The target was a thioredoxin family protein from Myxococcota.

Target sequence: MADVELLYFPDCPNVPAAREQLARAFAAVGLAPHWTEVDMSAESVPEHARGYGSPTILIDRCEVTGVAPLGGSSCRVYAGSDLRGAPPLDVIVARLRIASDSGSAEGT

Starting binder sequence: NKTLVALRIIEKGDIFYLIYILRDDDDGGRLYLYVTESEYNPNKGVYEPKKEVEYEFDSFDDAKKKFDEIVKELQ

In silico complex, binder last:
Amino acid sequence: MADVELLYFPDCPNVPAAREQLARAFAAVGLAPHWTEVDMSAESVPEHARGYGSPTILIDRCEVTGVAPLGGSSCRVYAGSDLRGAPPLDVIVARLRIASDSGSAEGT
Amino acid sequence: NKTLVALRIIEKGDIFYLIYILRDDDDGGRLYLYVTESEYNPNKGVYEPKKEVEYEFDSFDDAKKKFDEIVKELQ
């Protein structure tokens, strides 16, 4: 039960690309798709979601490409991605597989 | 925050359709159904958005009914 969040700014033109990559990643892993979208311009942004550019994908509160939040509010560049403006599909798939294998409670 | 509550992917050739419902958890649970169409651009190596349609509903049942209709039309 991975906790998947899509962090975005409403004016970012790359948000549809991030949704497309998430949808493809869930399909590739064979999981029913589920995520929450967090509007980073809202007053109620959770602390763990602050400081990222748009779009950003978090899985279990970890950014999928391994970057730290650096306090930007701009559109991110994902160089070499198979879908411009979004994290590479294979990166999301790998992180999602790790999260789904660990599951909640990690087998306690 | 919005929660994804339904999603379907349909691919036809180079066209990628994404049909999904988001529930606005901060606005009485209002439902937004999106239908997006994107096309692969081999010259750039990326998918490019072509079209996006948005529908609003007050109930999941109404949103899901429209969702099912659109999926059937696109298949």

All structures, and all verdicts on whether a change helped or hurt binding, were computed rather than measured.

The first trial changed the binder's lysine 2 to glutamate, and predicted binding was weaker. The replacement reversed a charge in the first strand, but neither version could be placed reliably on the target, so no contact explained the difference. The starting design remained the template, the best design so far and the one on which the next replacement was made.

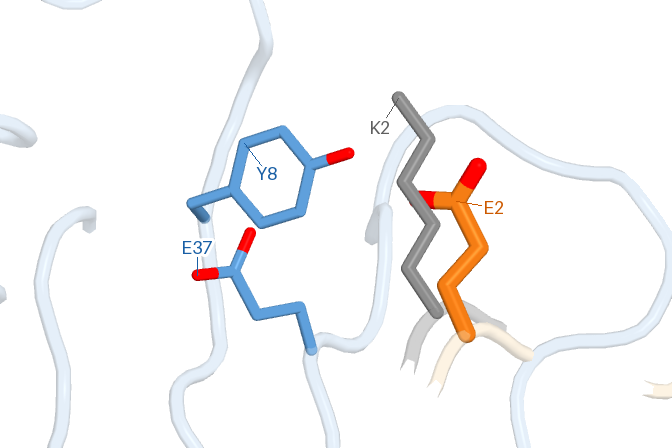
Lysine 2 to glutamate, with the old side chain in gray, the new one in orange, and target residues Tyr8 and Glu37 in blue. The close-ups each come from a single predicted structure, whose polar contacts are dashed; some don't hold up in repeat predictions, and the text doesn't count them.

Changing leucine 4 to isoleucine, also in the first strand, was predicted to impair binding. This kept a hydrophobic side chain of the same size while moving its branch closer to the backbone. With no dependable binding mode before or after, the cause was unclear.

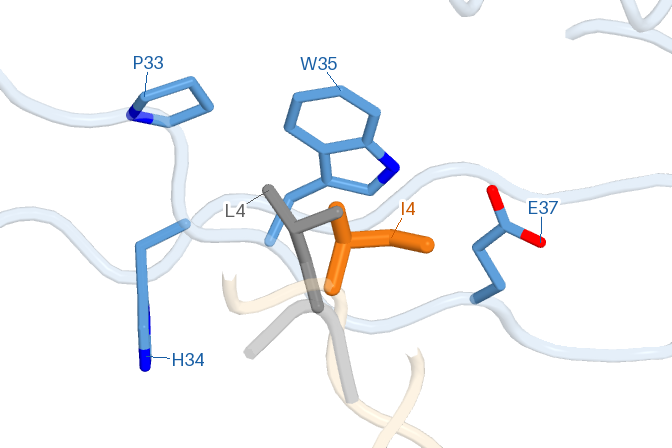
Leucine 4 to isoleucine, shown with target residues Pro33, His34, Trp35 and Glu37.

The third trial, lysine 2 to phenylalanine, underperformed the template in silico. An aromatic ring did no more than glutamate had to settle the binder on the target, and the lysine stayed.

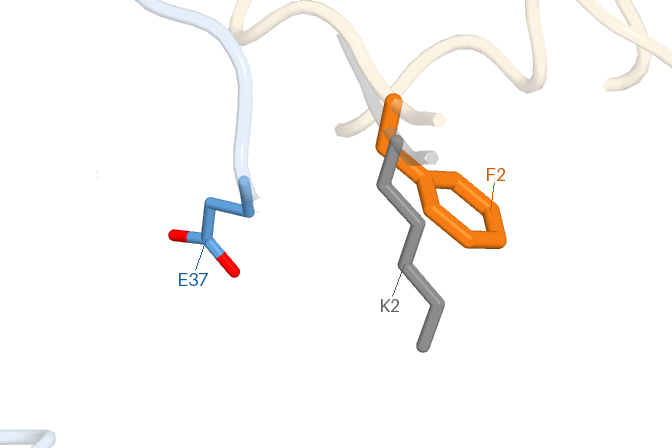
Lysine 2 to phenylalanine, shown with the target's Glu37.

In the second strand, changing phenylalanine 16 to tyrosine was predicted to diminish binding. The ring gained a hydroxyl capable of hydrogen bonding, but the binder's placement remained too uncertain to identify a partner for it.

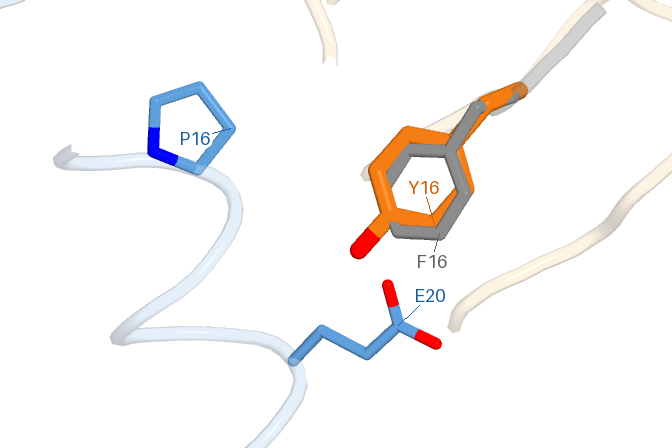
Phenylalanine 16 to tyrosine, with the old binder overlaid on the new pose and target residues Pro16 and Glu20 drawn.

Serine 38 to alanine, in the third strand, gave weaker predicted binding. This replacement removed a hydroxyl, and again there was no trustworthy interface from which to read a reason.

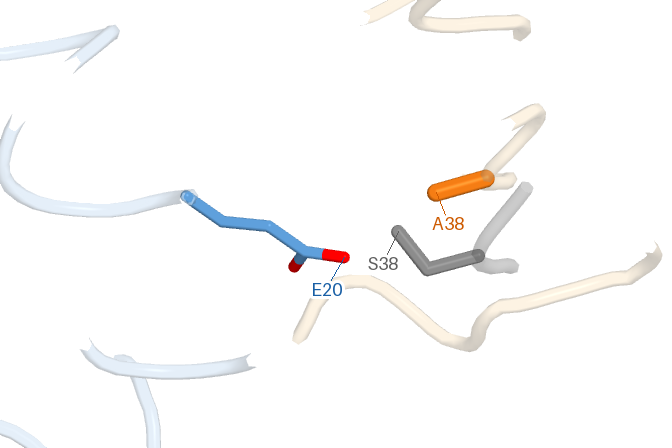
Serine 38 to alanine, shown with the target's Glu20.

The sixth trial changed threonine 3 to methionine, and the variant underperformed in silico. Strands generally favor residues that branch near the backbone, as threonine does, so the longer, flexible methionine may have suited the first strand less well. Neither model offered reliable contacts to say more.

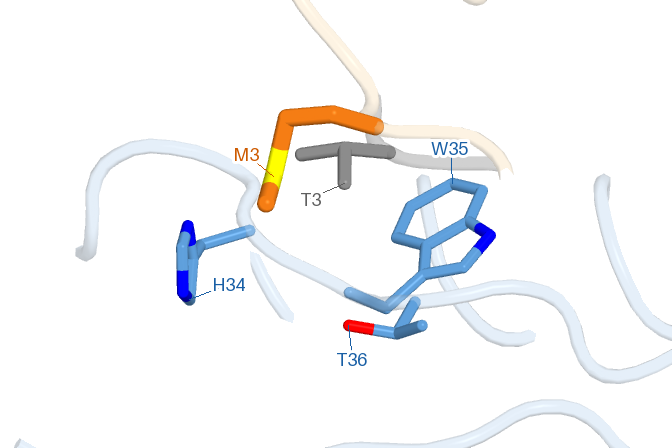
Threonine 3 to methionine, shown with target residues His34, Trp35 and Thr36.

Changing leucine 18 to arginine was predicted to impair binding. A long, charged side chain took the place of a hydrophobic one in the second strand, and the binder still lacked a well-defined site. The starting design remained the template.

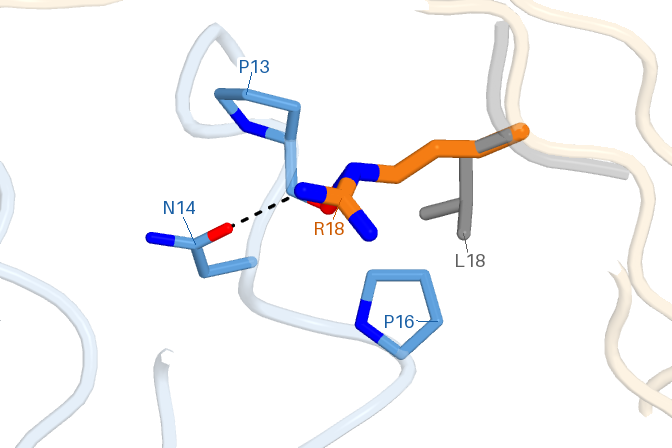
Leucine 18 to arginine, with the old binder overlaid on the new pose and target residues Pro13, Asn14 and Pro16 drawn.

Changing glycine 45 to arginine, in the fourth strand, was predicted to improve binding. The binder now took up a credible position on the target, although Arg45 itself only grazed the target's Asp82. Their opposite charges were compatible, but so faint a contact hardly explained the result. Replacing a flexible glycine may also have restrained the local backbone. This variant became the template, and Arg45 was carried forward.

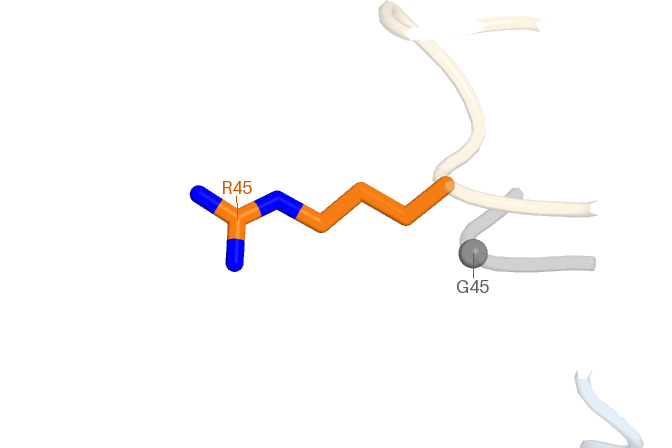
Glycine 45 to arginine, with the old binder overlaid on the new pose and no target residue near enough to be drawn.

The ninth trial changed leucine 18 to tyrosine, and predicted binding was much weaker than the new template's. Leu18 had rested against the target's Arg19, whereas the tyrosine variant could no longer be positioned reliably. An arginine has a hydrocarbon stem that makes a reasonable surface for leucine. The site may therefore have favored a modest aliphatic side chain over a larger, more polar one, a reading also compatible with the earlier arginine replacement.

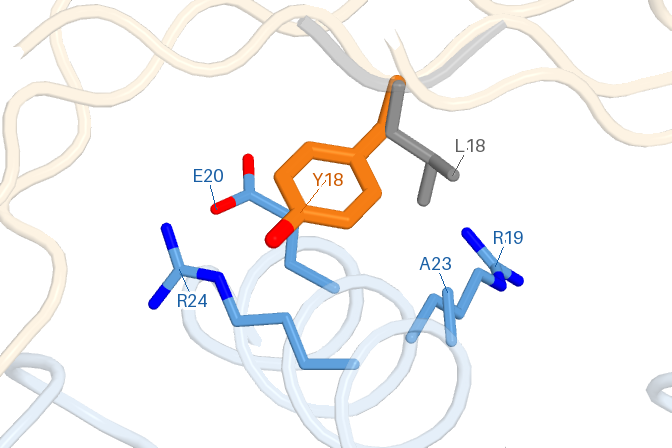
Leucine 18 to tyrosine, with the variant overlaid on the earlier pose and target residues Arg19, Glu20, Ala23 and Arg24 drawn.

Proline 49 to tyrosine, in the fourth strand, was predicted to destabilize the complex. The proline had made no consistent contact with the target. The tyrosine reached the target's Pro16, but the binder's Tyr47 lost its packing against the target's Leu83. The new contact may have been worth less than the one that disappeared, which shows why a replacement has to be assessed across the whole interface.

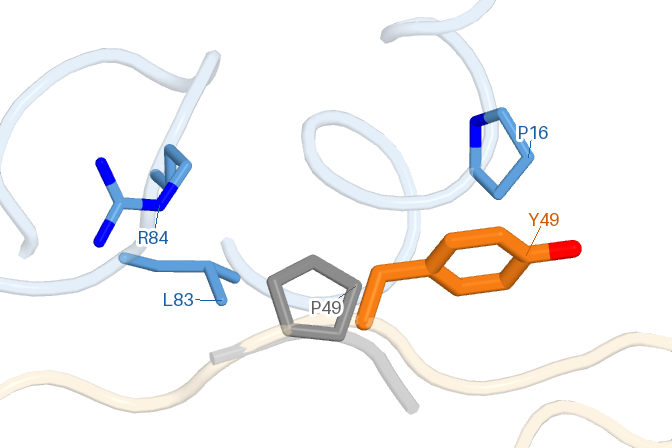
Proline 49 to tyrosine, shown with target residues Pro16, Leu83 and Arg84.

Lysine 2 to phenylalanine came up again, now on the template carrying Arg45, and it underperformed in silico. The backbone of Lys2 had formed a hydrogen bond with the backbone of the target's Glu37; with phenylalanine, the binding mode became uncertain. Phenylalanine has the same backbone groups, so that bond alone did not explain the preference. Lysine's positive charge may have suited the acidic neighborhood, which would fit the glutamate result too.

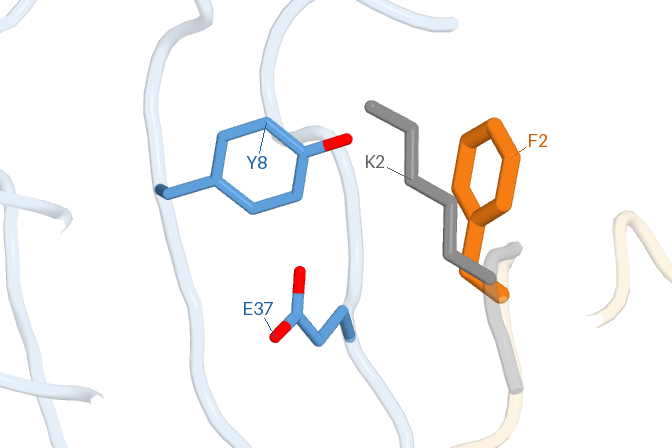
Lysine 2 to phenylalanine, shown with target residues Tyr8 and Glu37.

The twelfth trial, leucine 7 to tyrosine, was predicted to diminish binding sharply. From the first strand, Leu7 had nestled against the target's Ala23, Pro33 and Trp35, a hydrophobic patch. With tyrosine there, the binder had no convincing placement. The patch probably had too little room for a rigid ring tipped with a polar hydroxyl.

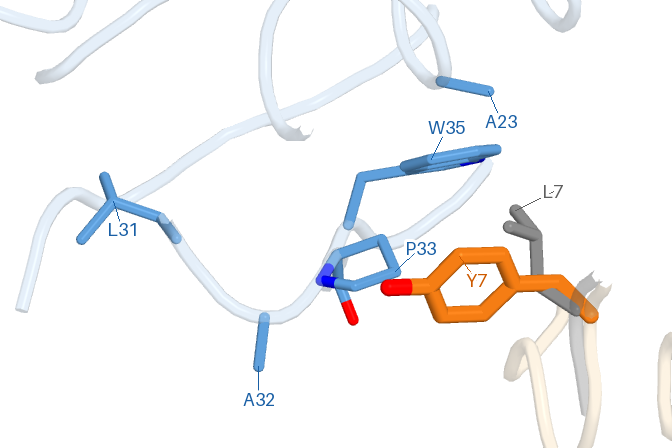
Leucine 7 to tyrosine, with the variant overlaid on the earlier pose and target residues Ala23, Leu31, Ala32, Pro33 and Trp35 drawn.

Further along that strand, changing isoleucine 9 to valine gave weaker predicted binding. Ile9 had leaned on Ala23 in the target's helix, and the valine variant lost its well-defined position. Valine keeps isoleucine's branching but is one carbon shorter. Since alanine projects so little from a helix, the binder may have needed that extra reach.

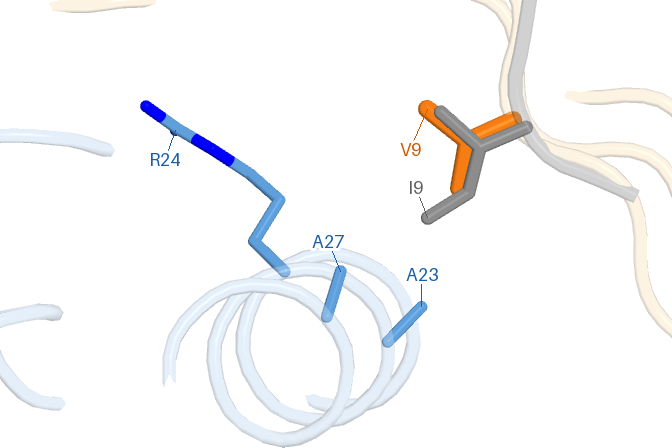
Isoleucine 9 to valine, shown with target residues Ala23, Arg24 and Ala27.

Proline 49 to tryptophan underperformed the template in silico by a wide margin. Although the proline had no lasting target contact to lose, the whole binding mode became unreliable. Both aromatic replacements here had fared poorly, the larger one more so. Their bulk may have disturbed the neighboring interface, or proline's restricted backbone may have helped shape this part of the binder.

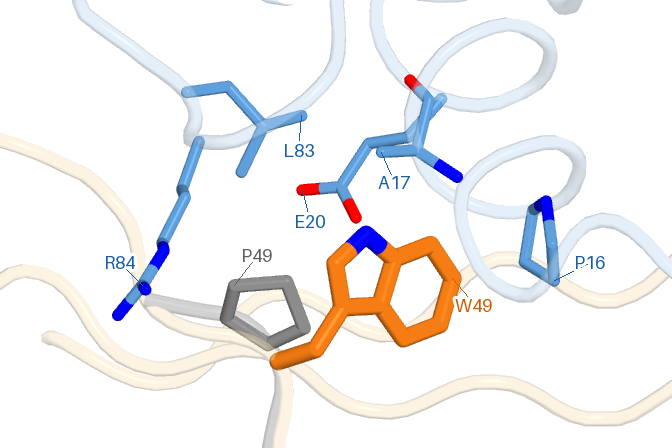
Proline 49 to tryptophan, shown with target residues Pro16, Ala17, Glu20, Leu83 and Arg84.

The fifteenth trial, leucine 7 to valine, was predicted to boost binding. Valine kept leucine's contacts with the target's Ala23, Pro33 and Trp35, and the binder's Thr3 gained a contact with the target's His34. A smaller side chain well suited to a strand may have let this stretch settle more comfortably against the target. Together with the tyrosine result, this suggested a hydrophobic site with limited space. The variant carrying Val7 and Arg45 became the template.

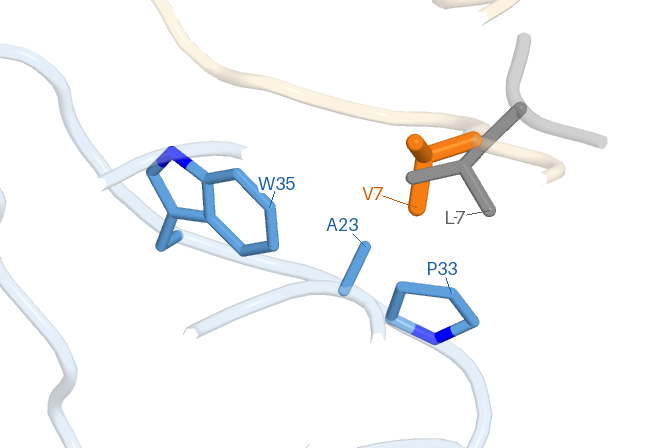
Leucine 7 to valine, shown with target residues Ala23, Pro33 and Trp35.

Next came phenylalanine 16 to histidine, and predicted binding was much stronger. Phe16 had lain against Glu20 and Arg24 of the target's helix. Histidine gave up the Arg24 contact but stayed against Glu20 and added a hydrogen bond to it. Its ring can donate such a bond to a carboxylate, which phenylalanine cannot, and this was a plausible source of the gain. Tyrosine is also a donor and had not helped, but it is longer and was tried before the binder had a defined position. His16 joined Val7 and Arg45 in the template.

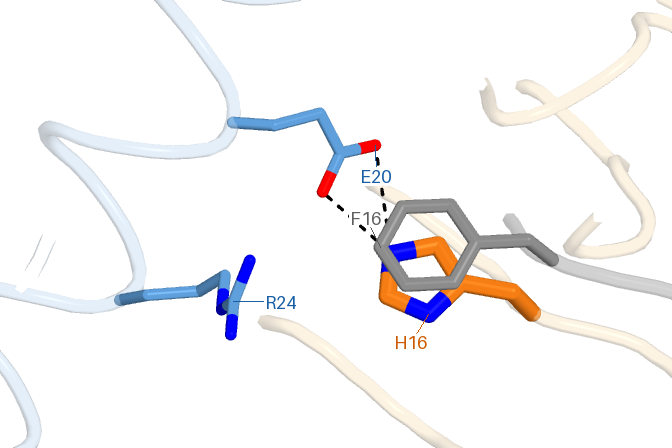
Phenylalanine 16 to histidine, shown with target residues Glu20 and Arg24.

Changing serine 38 to tyrosine was predicted to impair binding. Ser38 had not engaged the target steadily, whereas the tyrosine met the target's Pro16, and the binder's Ile9 gained a contact with the target's Glu20. However, the binder's Glu11 also came close to Glu20, and repulsion between these negative charges may have outweighed the added packing. With alanine also unfavorable earlier, a small polar residue may simply have suited this position.

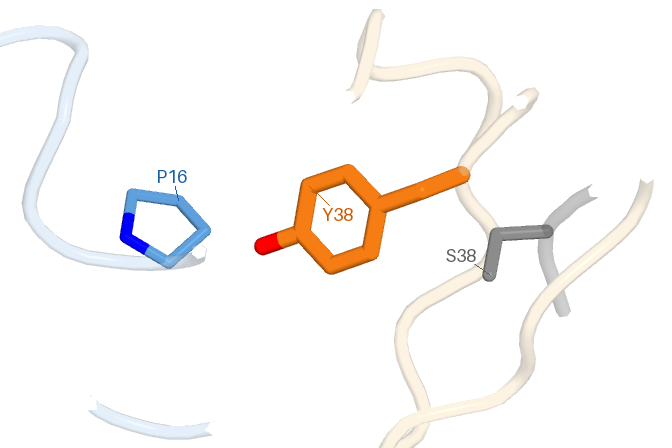
Serine 38 to tyrosine, shown with the target's Pro16.

Leucine 22 to glutamate, in the second strand, was predicted to destabilize the complex severely. Leu22 had sat against the target's Glu37, while the new glutamate held no persistent contact, probably because the two carboxylates repelled each other. Elsewhere, the binder's Leu4 lost its contact with the target's Pro33, and the binder's Tyr20 lost its hydrogen bond to the target's Arg19. A close approach of like charges, between the binder's Arg45 and the target's Arg84, also disappeared, but any relief was evidently too small to compensate. Leu22 was retained.

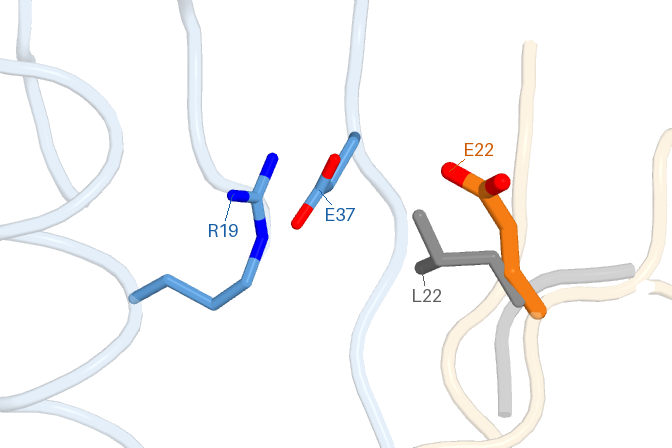
Leucine 22 to glutamate, shown with target residues Arg19 and Glu37.

The best design overall was the template from the sixteenth trial, combining leucine 7 to valine, phenylalanine 16 to histidine and glycine 45 to arginine. It far outperformed the starting design in silico, and its interface was predicted with confidence.

Final binder sequence: NKTLVAVRIIEKGDIHYLIYILRDDDDGGRLYLYVTESEYNPNKRVYEPKKEVEYEFDSFDDAKKKFDEIVKELQ

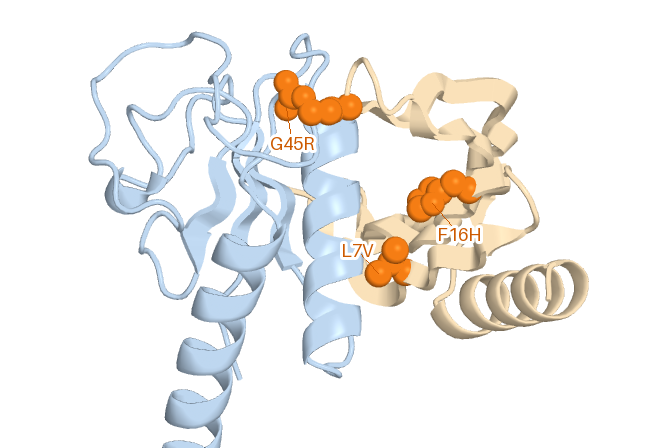
The whole final complex, with the target in pale blue, the binder in pale orange, and side chains that differ from the start as orange spheres.

The predictions favored a binder whose first strand paired with a strand of the target. The binder's Lys2 and Leu4 made backbone hydrogen bonds to the target's Glu37 and Trp35, respectively, while Asn1 touched the target's Thr36 and Val38, and Thr3 its His34. Beside this pairing, the binder's Leu4 and Val7 covered the target's Pro33 and Trp35, and Leu22 lay against its Glu37. Lysine was preferred at position 2, a compact hydrophobic side chain at 7, and leucine over an acid at 22.

Along the target's helix, the predictions favored medium-sized aliphatic residues alongside well-placed hydrogen-bonding groups. The binder's Ile9 reached the target's Ala23 and Arg24, and Leu18 covered its Arg19 and Glu20. The binder's Tyr20 formed a hydrogen bond to that same arginine, and His16, the replacement with the largest predicted benefit, formed one to the glutamate.

At the target's loop from Ser81 to Arg84, the binder's Tyr40 and Tyr47 pressed against Leu83, with Tyr40 also bonding to the backbone of Asp82. In the final model, the binder's Arg45 formed hydrogen bonds to the backbones of Ser81 and Arg84 and lay against Arg84 despite their shared charge, while the backbone of the binder's Lys44 also bonded to Arg84. Arginine was favored over glycine at position 45, but nothing else was tried there, and the roles of the binder's Tyr20, Tyr40 and Tyr47 rested on modelled contacts alone.

The predictions argued against bulky aromatics at binder positions 2, 7, 18, 38 and 49, against shortening Ile9, and against bringing negative charge near the target's Glu20 or Glu37. Both tyrosines that reached the target's Pro16 came with weaker predicted binding, so a good fit to the strand, helix and loop already engaged was favored over extending the interface.